Helix against helix and loop: redesigning a small binder for aspartate racemase

The target is a bacterial aspartate racemase, an enzyme that interconverts the L and D forms of aspartate; the sequence used here may be one domain of it. The binder is a minibinder, a protein of only 64 residues. Every structure, contact and outcome described below is computed, not measured in a laboratory, so whether any of these designs really binds is unknown.

Target sequence: MNSGEKTMIGVVGGMGPYAGLDLVQKIFDHTRAKTDQGHIPVSMISIPHSIGDRTKFLLDNSLTNPAIAIADVIHKLRGQGATVIGMPCNTAHAGPIFDEIQNRIPPDIFFVHMIQEVVRHIKNQYSSIQNVGILATTGTMKAKVYHDELIENKLNPVTISQDEQDTIVEPAIYDKGFGIKAYSNPVKLEARGKLETAVKLLFNEGAEVVILGCTEIPLALPESNYNGIPLIDSTAILARALILNSNPDLLKNN

Starting binder sequence: GMSREDEEDRREQLRLLLDYLQSLLERLEHMKKWAEREKEDTAGIEAAIEAVEAAIEEVKEALA

The two are predicted to dock like this:
């Protein structure tokens, strides 16, 4: 570490707010530090009111693109000195949102692509598997965010049916009475139960690992494994990638 | 020779290097798109992309 200077990590929070907190915690969890002063400087900006729903925009492009508000947050983080930035929201990596963010940010910012990092991790860590389950929002599924990245890396995406997506997974995330976005700390047992059912459905369809492809899902399914099925925590992988690209000597061994 | 633990550490270092190079390639592609939009010369960025792509292939071969 040169003269104790560390690169600041920026976090675009608010999508949802507890997903942002989870990322910041995991950055610290994966940092080699024995004192407060050994930790990586982190700035998170969480202004959820200003950032529109990603899935709703992907289903109805006449709504305001959340990329505009996200890019504004990135510029504020840059103004604070953050040059390596993560966005803990899988759905926001869909092309219509992600490409628009990229068009609005300058090249001195490294905006770490969570989806690419997740798929690389799977390829490297699970070299003998082929079938990768995707547990995500309808917007993420419709935009083929993980599907396209998996195919490009010669992996086989495994999904549940559209009816199962609509009746099990989407309510687990979005239902106002029990969904993770309404009840993030603590999450409701009904939301967790529906997600457990979805993991079982993916396993029955041949999935050998399951991507937790909405950053609220690890809040409900924090374990690394469910009944022998590895759960791929996209937030933890993003945290490790942010450390690697900012302060690589501080990244803990796996 | 190298112990099993030392060889696993070496392979982990190569996997981290591969991750870093792939992220660098993405940074360079973003820089290229930005330069094209600003109508700036991209020859240096393109040369760097080529060098990083070659390094990625070498690291992949070492991990094979």
């Amino acid at each position: 570490m040169n003269s104790g200077e560390k690169t600041m990590i920026g976090v675009v929070g608010g999508m949802g707010p507890y997903a942002g907190l989870d990322l910041v915690q995991k950055i610290f969890d994966h940092t080699r530090a024995k004192t407060d002063q050994g930790h990586i400087p982190v700035s998170m900006i969480s202004i959820p009111h200003s950032i529109g729903d990603r899935t709703k925009f992907l289903l109805d492009n006449s709504l305001t693109n959340p990329a505009i508000a996200i890019a504004d947050v990135i510029h504020k983080l840059r103004g604070q000195g953050a040059t390596v930035i993560g966005m803990p929201c899988n759905t926001a990596h869909a092309g219509p949102i992600f490409d628009e963010i990229q068009n609005r940010i300058p090249p001195d910012i490294f905006f770490v692509h969570m989806i690419q990092e997740v798929v690389r991790h799977i390829k490297n860590q699970y070299s003998s598997i082929q079938n990768v389950g995707i547990l995500a929002t309808t917007g993420t599924m419709k935009a083929k965010v993980y599907h396209d990245e998996l195919i490009e890396n010669k992996l086989n995406p495994v999904t549940i049916s559209q009816d199962e997506q609509d009746t099990i997974v989407e309510p687990a995330i979005y239902d106002k009475g029990f969904g993770i976005k309404a009840y993030s700390n603590p999450v409701k047992l009904e939301a967790r139960g529906k997600l457990e059912t979805a993991v079982k459905l993916l396993f029955n369809e041949g999935a050998e690992v399951v991507i937790l492809g909405c950053t609220e899902i690890p809040l409900a399914l924090p374990e690394s494994n469910y009944n022998g099925i590895p759960l791929i925590d996209s937030t933890a992988i993003l945290a490790r990638a942010l450390i690697l690209n900012s302060n690589p000597d501080l990244l803990k061994n796996n | 020779g190298m112990s099993r633990e030392d060889e696993e550490d070496r392979r982990e270092q190569l996997r981290l290097l591969l991750d870093y190079l792939q992220s660098l390639l993405e940074r360079l592609e973003h820089m290229k798109k930005w330069a094209e939009r600003e109508k700036e010369d991209t020859a240096g960025i393109e040369a760097a992309i080529e060098a990083v792509e070659a390094a990625i292939e070498e690291v992949k071969e070492a991990l094979a």

The site on the target combines helices and loops. The helices supply Q102, N103, Q116, E117, R120, N124, Q125, R240, L244 and N245. The loops supply I105, P106, P107, I109, F110, L251 and N254. This gives the surface three characters: a greasy, proline-rich stretch from I105 to F110, a charged pair in E117 and R120, and a mixed area around N124, L244 and N245.

The starting binder meets this surface with its first helix. In the model, W34 lies against I105, P106 and P107, while H30 rests on Q102 and P107. R37 hydrogen-bonds to the backbone of N103. R27 and S23 both touch F110, and S23 also hydrogen-bonds to E117 and N245. E26 forms a salt bridge with R120, Q22 hydrogen-bonds to R120, and D19 hydrogen-bonds to N124. Edits are tried in turn, each on the current lead, which at first is this starting design.

What happens if the arginine facing F110 becomes a plain greasy residue, R27L?

Result: the mutant comes out behind in the prediction, and the starting design stays the current lead. R27 lies along the target's F110 before the edit. With L27 the model finds no placement of the binder it can trust, so the new contacts can't be read. A likely reason is that leucine is shorter than arginine and has no charge, so it covers F110 less fully.

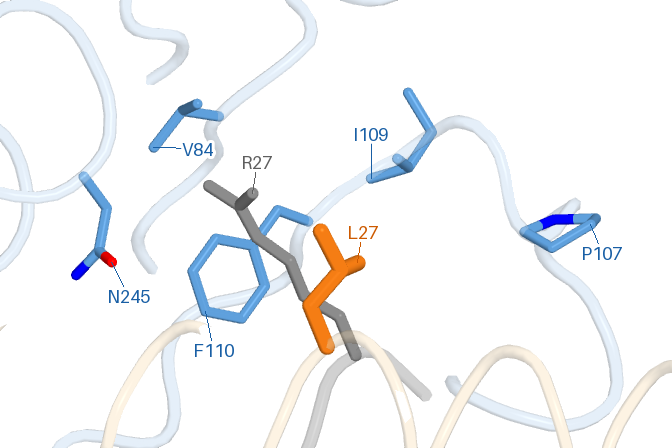
Close-up of R27L, with the old side chain in gray, the new one in orange and the target's residues, including P107, F110 and N245, in blue. Throughout, dashed lines are the polar contacts of just the one model drawn; only those that persist from model to model count as bonds in the text.

Can a large aromatic residue replace the small serine in the middle of the helix, S23Y?

Result: this mutant is also behind in the prediction, and the lead is unchanged. S23 touches F110 and hydrogen-bonds to E117 and N245 on the target. The tyrosine version has no reliable modelled pose to compare. Tyrosine is far bulkier than serine, and it may simply not fit in the space that serine occupies.

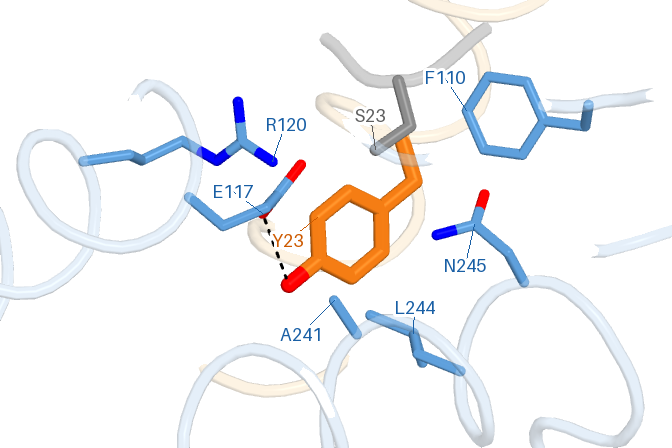
Close-up of S23Y, with the target's F110, E117, R120, L244 and N245.

Does the arginine near the far end of the interface need its polar group, or will R37L do?

Result: R37L comes out behind in the prediction and is not carried forward. The arginine side chain hydrogen-bonds to the backbone of N103 on the target. Leucine can't make a hydrogen bond with its side chain, which probably accounts for at least part of the loss, although the mutant's own pose is too uncertain to check.

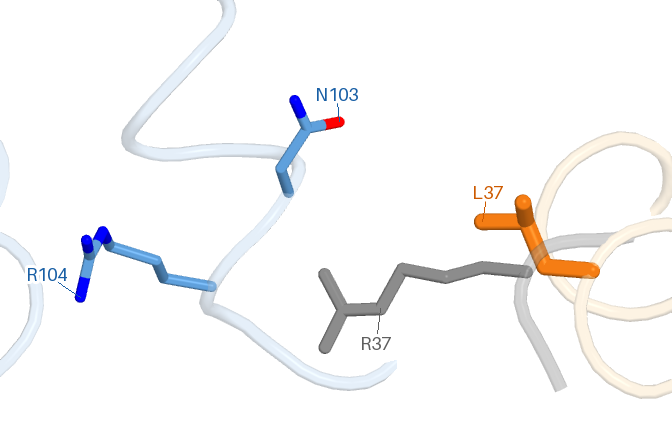
Close-up of R37L, with the target's N103 and R104.

How does a flexible, greasy methionine compare with the tryptophan that covers the prolines, W34M?

Result: the prediction puts the mutant behind, so W34 stays. This tryptophan lies across I105, P106 and P107, the greasiest part of the site. Methionine is greasy too, but smaller and not aromatic, so it likely covers less of that surface. Again, no dependable pose is available for the mutant.

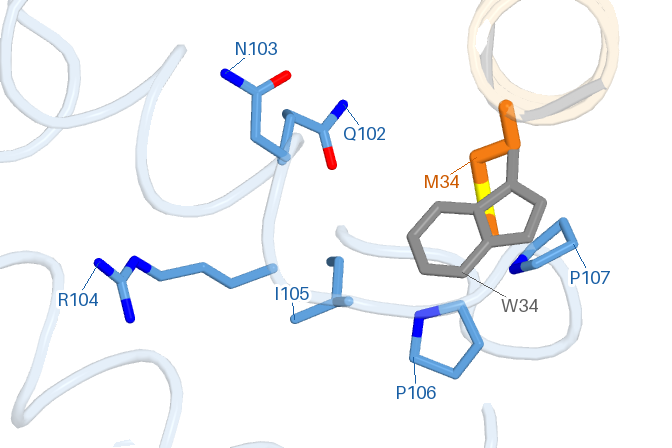
Close-up of W34M, with the variant laid onto the earlier design's pose, and the target's Q102, N103, I105, P106 and P107.

What if the aspartate near N124 is trimmed to a small, uncharged serine, D19S?

Result: the mutant comes out far ahead in the prediction and becomes the current lead. At first sight this is surprising, because D19 hydrogen-bonds to N124 and S19 only grazes R120, N124 and L244. Elsewhere, L16 now rests on L251 and S23 gains a hydrogen bond to R120. A charged group is costly to bury, so losing it may help, but the contacts alone don't explain so large a gain.

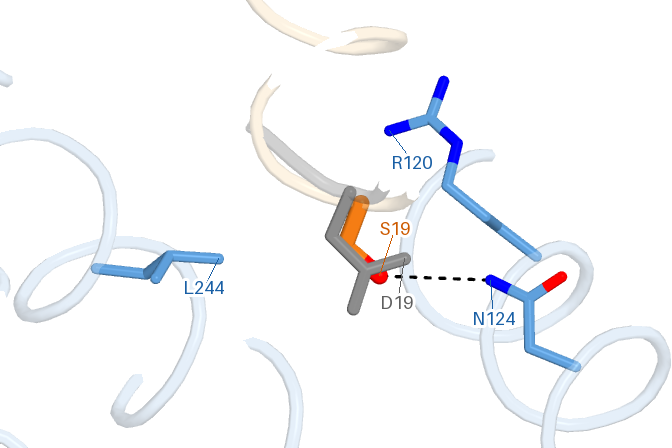
Close-up of D19S, with the target's R120, N124 and L244.

Does a lysine in the loop after the helix matter, K39A?

Result: the two designs are level in the prediction, and the current lead, carrying D19S, stays as it was. Neither K39 nor A39 has a lasting contact with the target. An edit this far from the partner would be expected to change little.

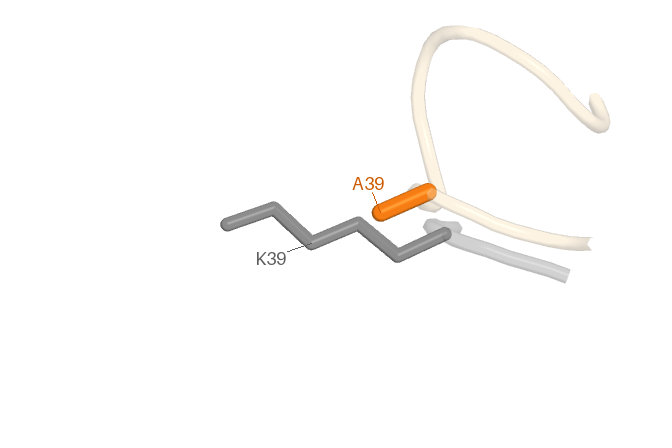
Close-up of K39A, with no target residue near enough to be drawn.

Would the acid that pairs with R120 do as well with a shorter side chain, E26D?

Result: E26D comes out ahead in the prediction and joins D19S in the current lead. Both acids form a salt bridge with the target's R120, and both sit near E117, whose negative charge is unfavorable to them. The hydrogen bonds from Q22 and S23 to R120 disappear, so the listed contacts don't show where the gain comes from. What they do show is that the shorter acid keeps the key charge pairing.

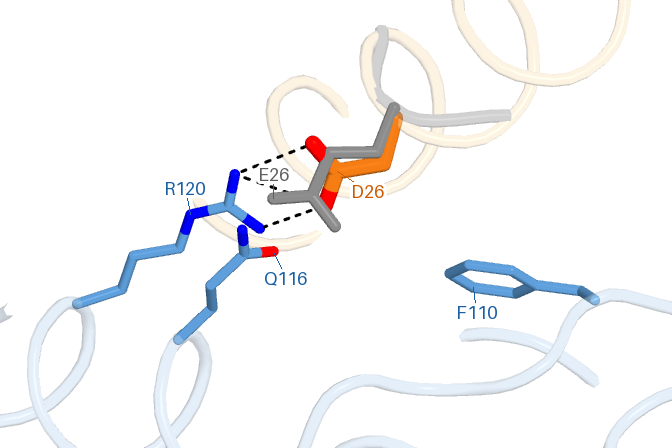
Close-up of E26D, with the target's F110, Q116 and R120.

Can more aromatic surface at one end of the helix make up for a shorter polar residue at the other, L16Y + L18F + R37N?

Result: the triple mutant falls far behind in the prediction, and the lead is kept. Two of the edits do add contact: Y16 hydrogen-bonds to R240 while still resting on L251, and F18 now lies against N124. N37, however, has no lasting contact, where R37 had hydrogen-bonded to the backbone of N103. Asparagine is probably too short to replace arginine there, though the three edits can't be separated.

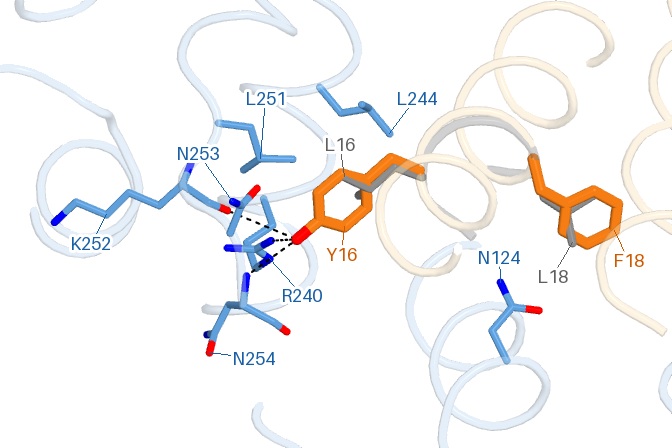
Close-up of L16Y and L18F, with the target's N124, R240, L244, L251 and N254.

What does a rigid proline do in the middle of the helix, alongside two changes nearer its start, D9Y + E12A + S23P?

Result: far behind in the prediction, so none of the three is kept. P23 touches F110 and N245, but the serine's hydrogen bonds to E117 and N245 are gone. H30 picks up one to Q102. Y9, like D9, has no steady contact, and A12 loses the faint touches E12 had with Q125, R240 and N254. Proline fits poorly inside a helix, which makes S23P a likely contributor, but no more than that.

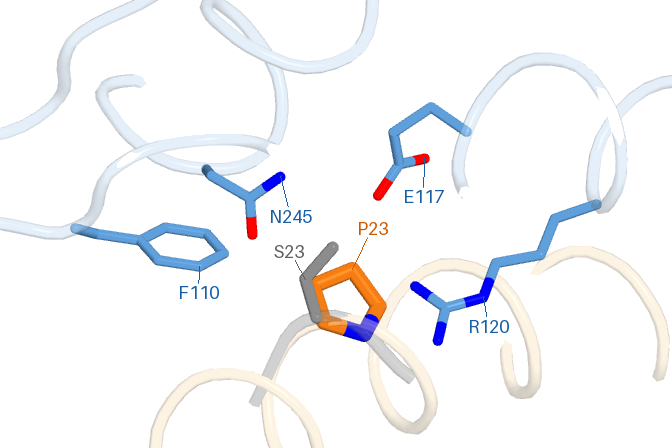
Close-up of S23P, with the target's F110, E117, R120 and N245.

How does the helix take a new charge, a new aromatic ring and a shorter polar residue together, S19K + Q22F + R27Q?

Result: this mutant is far behind in the prediction, and the lead holds. Before the edits, S19 grazes N124 and L244, Q22 lies on R120, and R27 lies on F110. Afterwards there is no trustworthy pose. One possible factor is that lysine brings a positive charge to a neighborhood that already holds the target's R120, but the share of each edit is unknown.

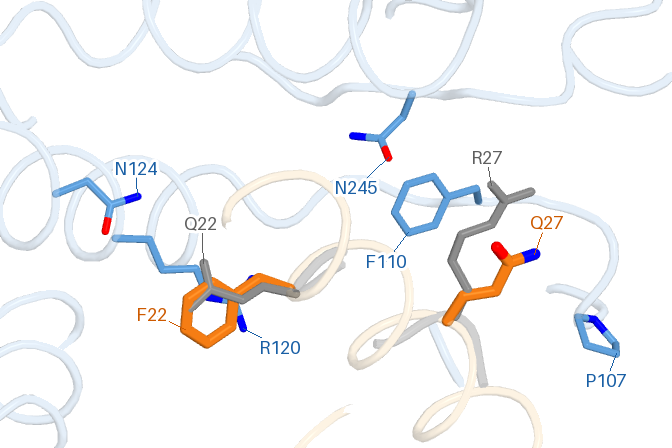
Close-up of R27Q and Q22F, with the target's P107, F110, R120, N124 and N245.

Can greasy side chains at two contact positions work with a reversed charge at a third, E12K + Q22L + M31I?

Result: the prediction places it far behind, and the lead is unchanged. L22 still rests on R120, much as Q22 did. M31 had lain against P107, and I31 only grazes it. K12 also lacks the light contacts of E12. Isoleucine is shorter and stiffer than methionine, so it may reach the proline less well, but the trial can't assign the loss to one edit.

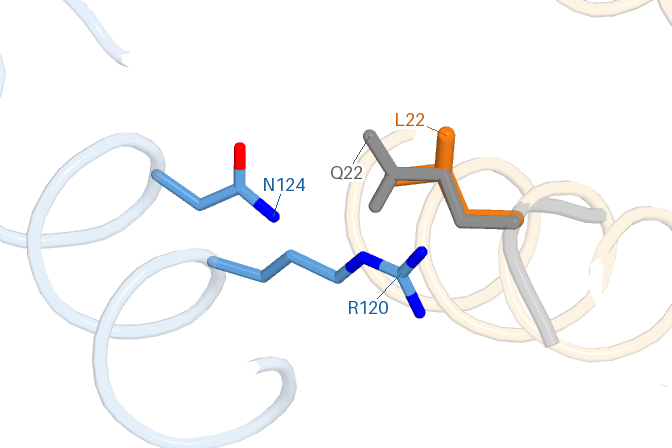
Close-up of Q22L, with the target's R120 and N124.

Is the histidine beside the prolines useful for its ring alone, H30F?

Result: the mutant comes out behind in the prediction, so H30 stays. F30 still covers Q102 and P107, but the histidine side chain's hydrogen bonds to the backbone of Q102 and I105 are lost. M31 also loses its hold on P107, and W34 its hold on I105 and P106. Phenylalanine has the ring but no polar atoms, which plausibly explains the drop.

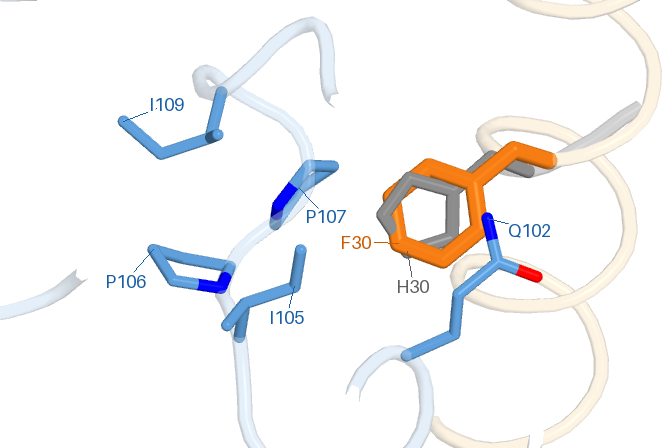
Close-up of H30F, with the target's Q102, I105, P106, P107 and I109.

What if two aromatic residues flank a stretch of helix whose serine is cut down to glycine, Y20W + Q22Y + S23G?

Result: the triple mutant comes out ahead in the prediction, and all three edits join D19S and E26D in the current lead. W20 rests on L244 as Y20 did, and Y22 lies on R120 as Q22 did. G23 gives up the serine's hydrogen bonds and only brushes F110 and N245, while D26 now reaches F110. Larger aromatic surfaces at 20 and 22 may outweigh what is lost at 23, but the trial doesn't show which edit matters most.

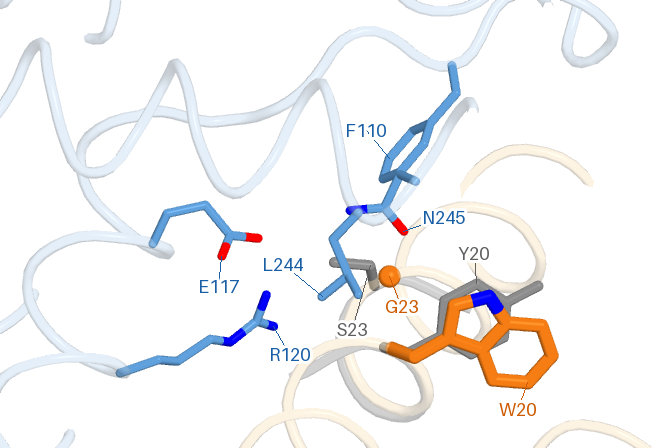
Close-up of S23G and Y20W, with the target's F110, E117, R120, L244 and N245.

With tyrosine now lying on R120, how does a long, charged side chain compare, Y22R?

Result: Y22R is behind in the prediction, and tyrosine stays. R22 still lies against the target's R120, but now two positive charges sit close together. That repulsion is a likely reason for the loss, and because this is a single edit, the result belongs to position 22 alone.

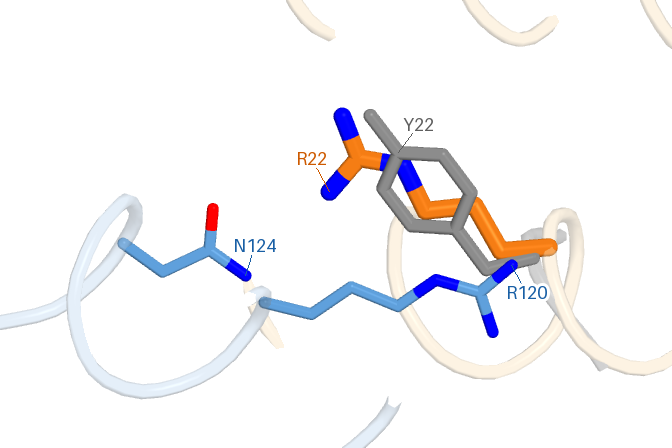
Close-up of Y22R, with the target's R120 and N124.

Could the interface do with less charge and polarity at three positions, Y22L + D26T + R37L?

Result: far behind in the prediction, with no change of lead. L22 keeps contact with R120 and T26 keeps contact with F110. Yet T26 can't form the salt bridge that D26 makes with R120, and L37 only grazes N103 where R37 had hydrogen-bonded to its backbone. W20 also loses its place on L244. The lost charge pairing probably hurts, though its share can't be measured here.

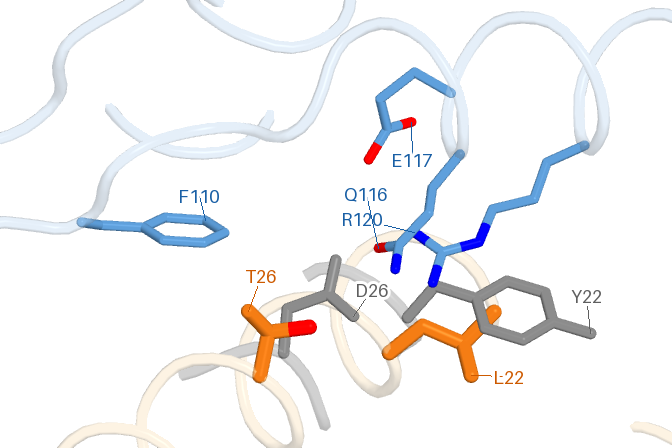
Close-up of D26T and Y22L, with the target's F110, Q116, E117 and R120.

What follows from a tyrosine near L251, an acid near P107 and a greasy residue near N103, L16Y + M31E + R37I?

Result: this mutant comes out far behind in the prediction and is set aside. In the lead, L16 grazes L244 and L251, M31 lies on P107, and R37 hydrogen-bonds to the backbone of N103. The mutant has no dependable pose. Placing a charged glutamate against a greasy proline is an unfavorable swap and may contribute, as may the loss of the arginine.

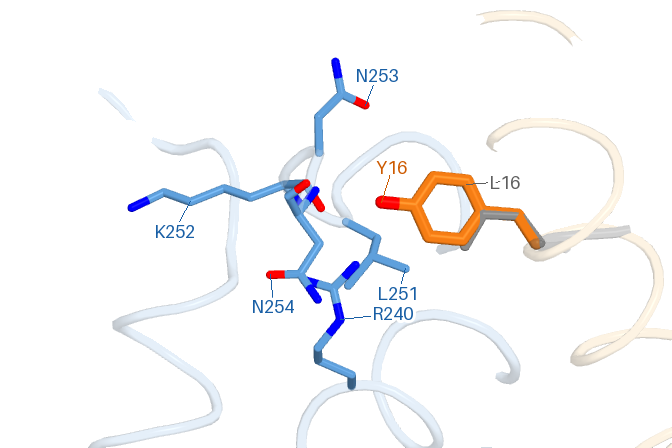
Close-up of L16Y, with the variant laid onto the earlier design's pose, and the target's R240, L251, K252, N253 and N254.

Can the bare glycine be filled in with a greasy side chain, G23L?

Result: the mutant is far behind in the prediction, and glycine stays. This happens even though contact is added: L23 rests on L244 and N245, and L16 now reaches L244 as well. In exchange, D26 loses its contact with F110. Leucine's bulk probably forces neighboring parts of the interface to shift.

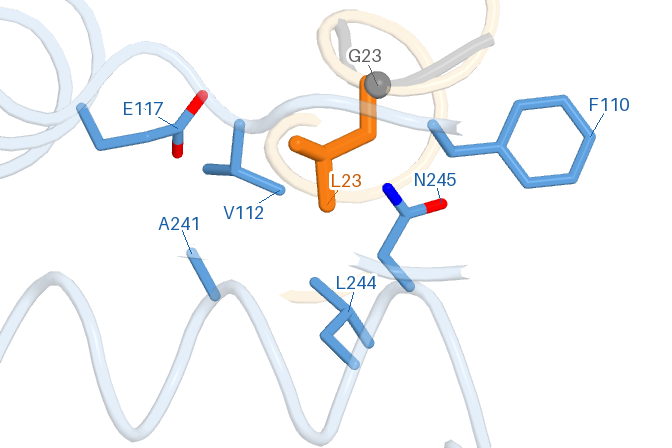
Close-up of G23L, with the target's F110, V112, E117, L244 and N245.

The best design overall is therefore the starting binder with D19S + Y20W + Q22Y + S23G + E26D. It comes out far ahead of the start in the prediction, and its modelled interface is a confident one.

Final binder sequence: GMSREDEEDRREQLRLLLSWLYGLLDRLEHMKKWAEREKEDTAGIEAAIEAVEAAIEEVKEALA

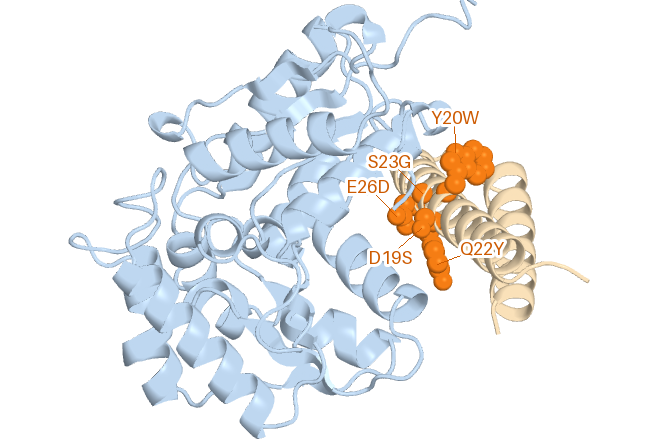
The whole final complex, with the target in pale blue, the binder in pale orange and the side chains that differ from the start as orange spheres.

What does this target want from a binder? Along its proline-rich stretch, the predictions favor a broad aromatic residue with polar help beside it. W34 covers I105, P106 and P107, and methionine does less well there. H30 adds both contact and hydrogen bonds to the backbone of Q102 and I105, and phenylalanine, which can only supply the contact, falls behind. M31 lies on P107; isoleucine and glutamate there appear only in losing combinations, so the case for methionine is suggestive. At the edge, R37 should keep its hydrogen bond to the backbone of N103: leucine loses on its own, and every combination that replaces this arginine loses too.

Around F110, E117 and R120, charge and size both matter. R27 suits F110 better than leucine does, and glutamine fares badly there in company. Position 26 wants an acid to pair with R120, with aspartate ahead of glutamate; threonine was tried only alongside other edits. Position 22 favors tyrosine over arginine, which sets like charges against each other. Position 23 wants to stay small: tyrosine and leucine both lose as single edits, while glycine's advantage over serine is unproven because it arrived with two other edits.

Toward N124 and L244, serine is strongly favored over aspartate at position 19, for reasons the contacts leave partly open. Tryptophan at 20 belongs to a winning combination, but its own share is unknown. The loop position 39 touches nothing and seems free to vary.

The broader lesson is that more contact is not always better. G23L gains contacts and still falls far behind. For this site, the predictions favor keeping the aromatic cover on the prolines, the acid facing R120 and the arginine at N103, and avoiding bulk at position 23 and added positive charge beside R120.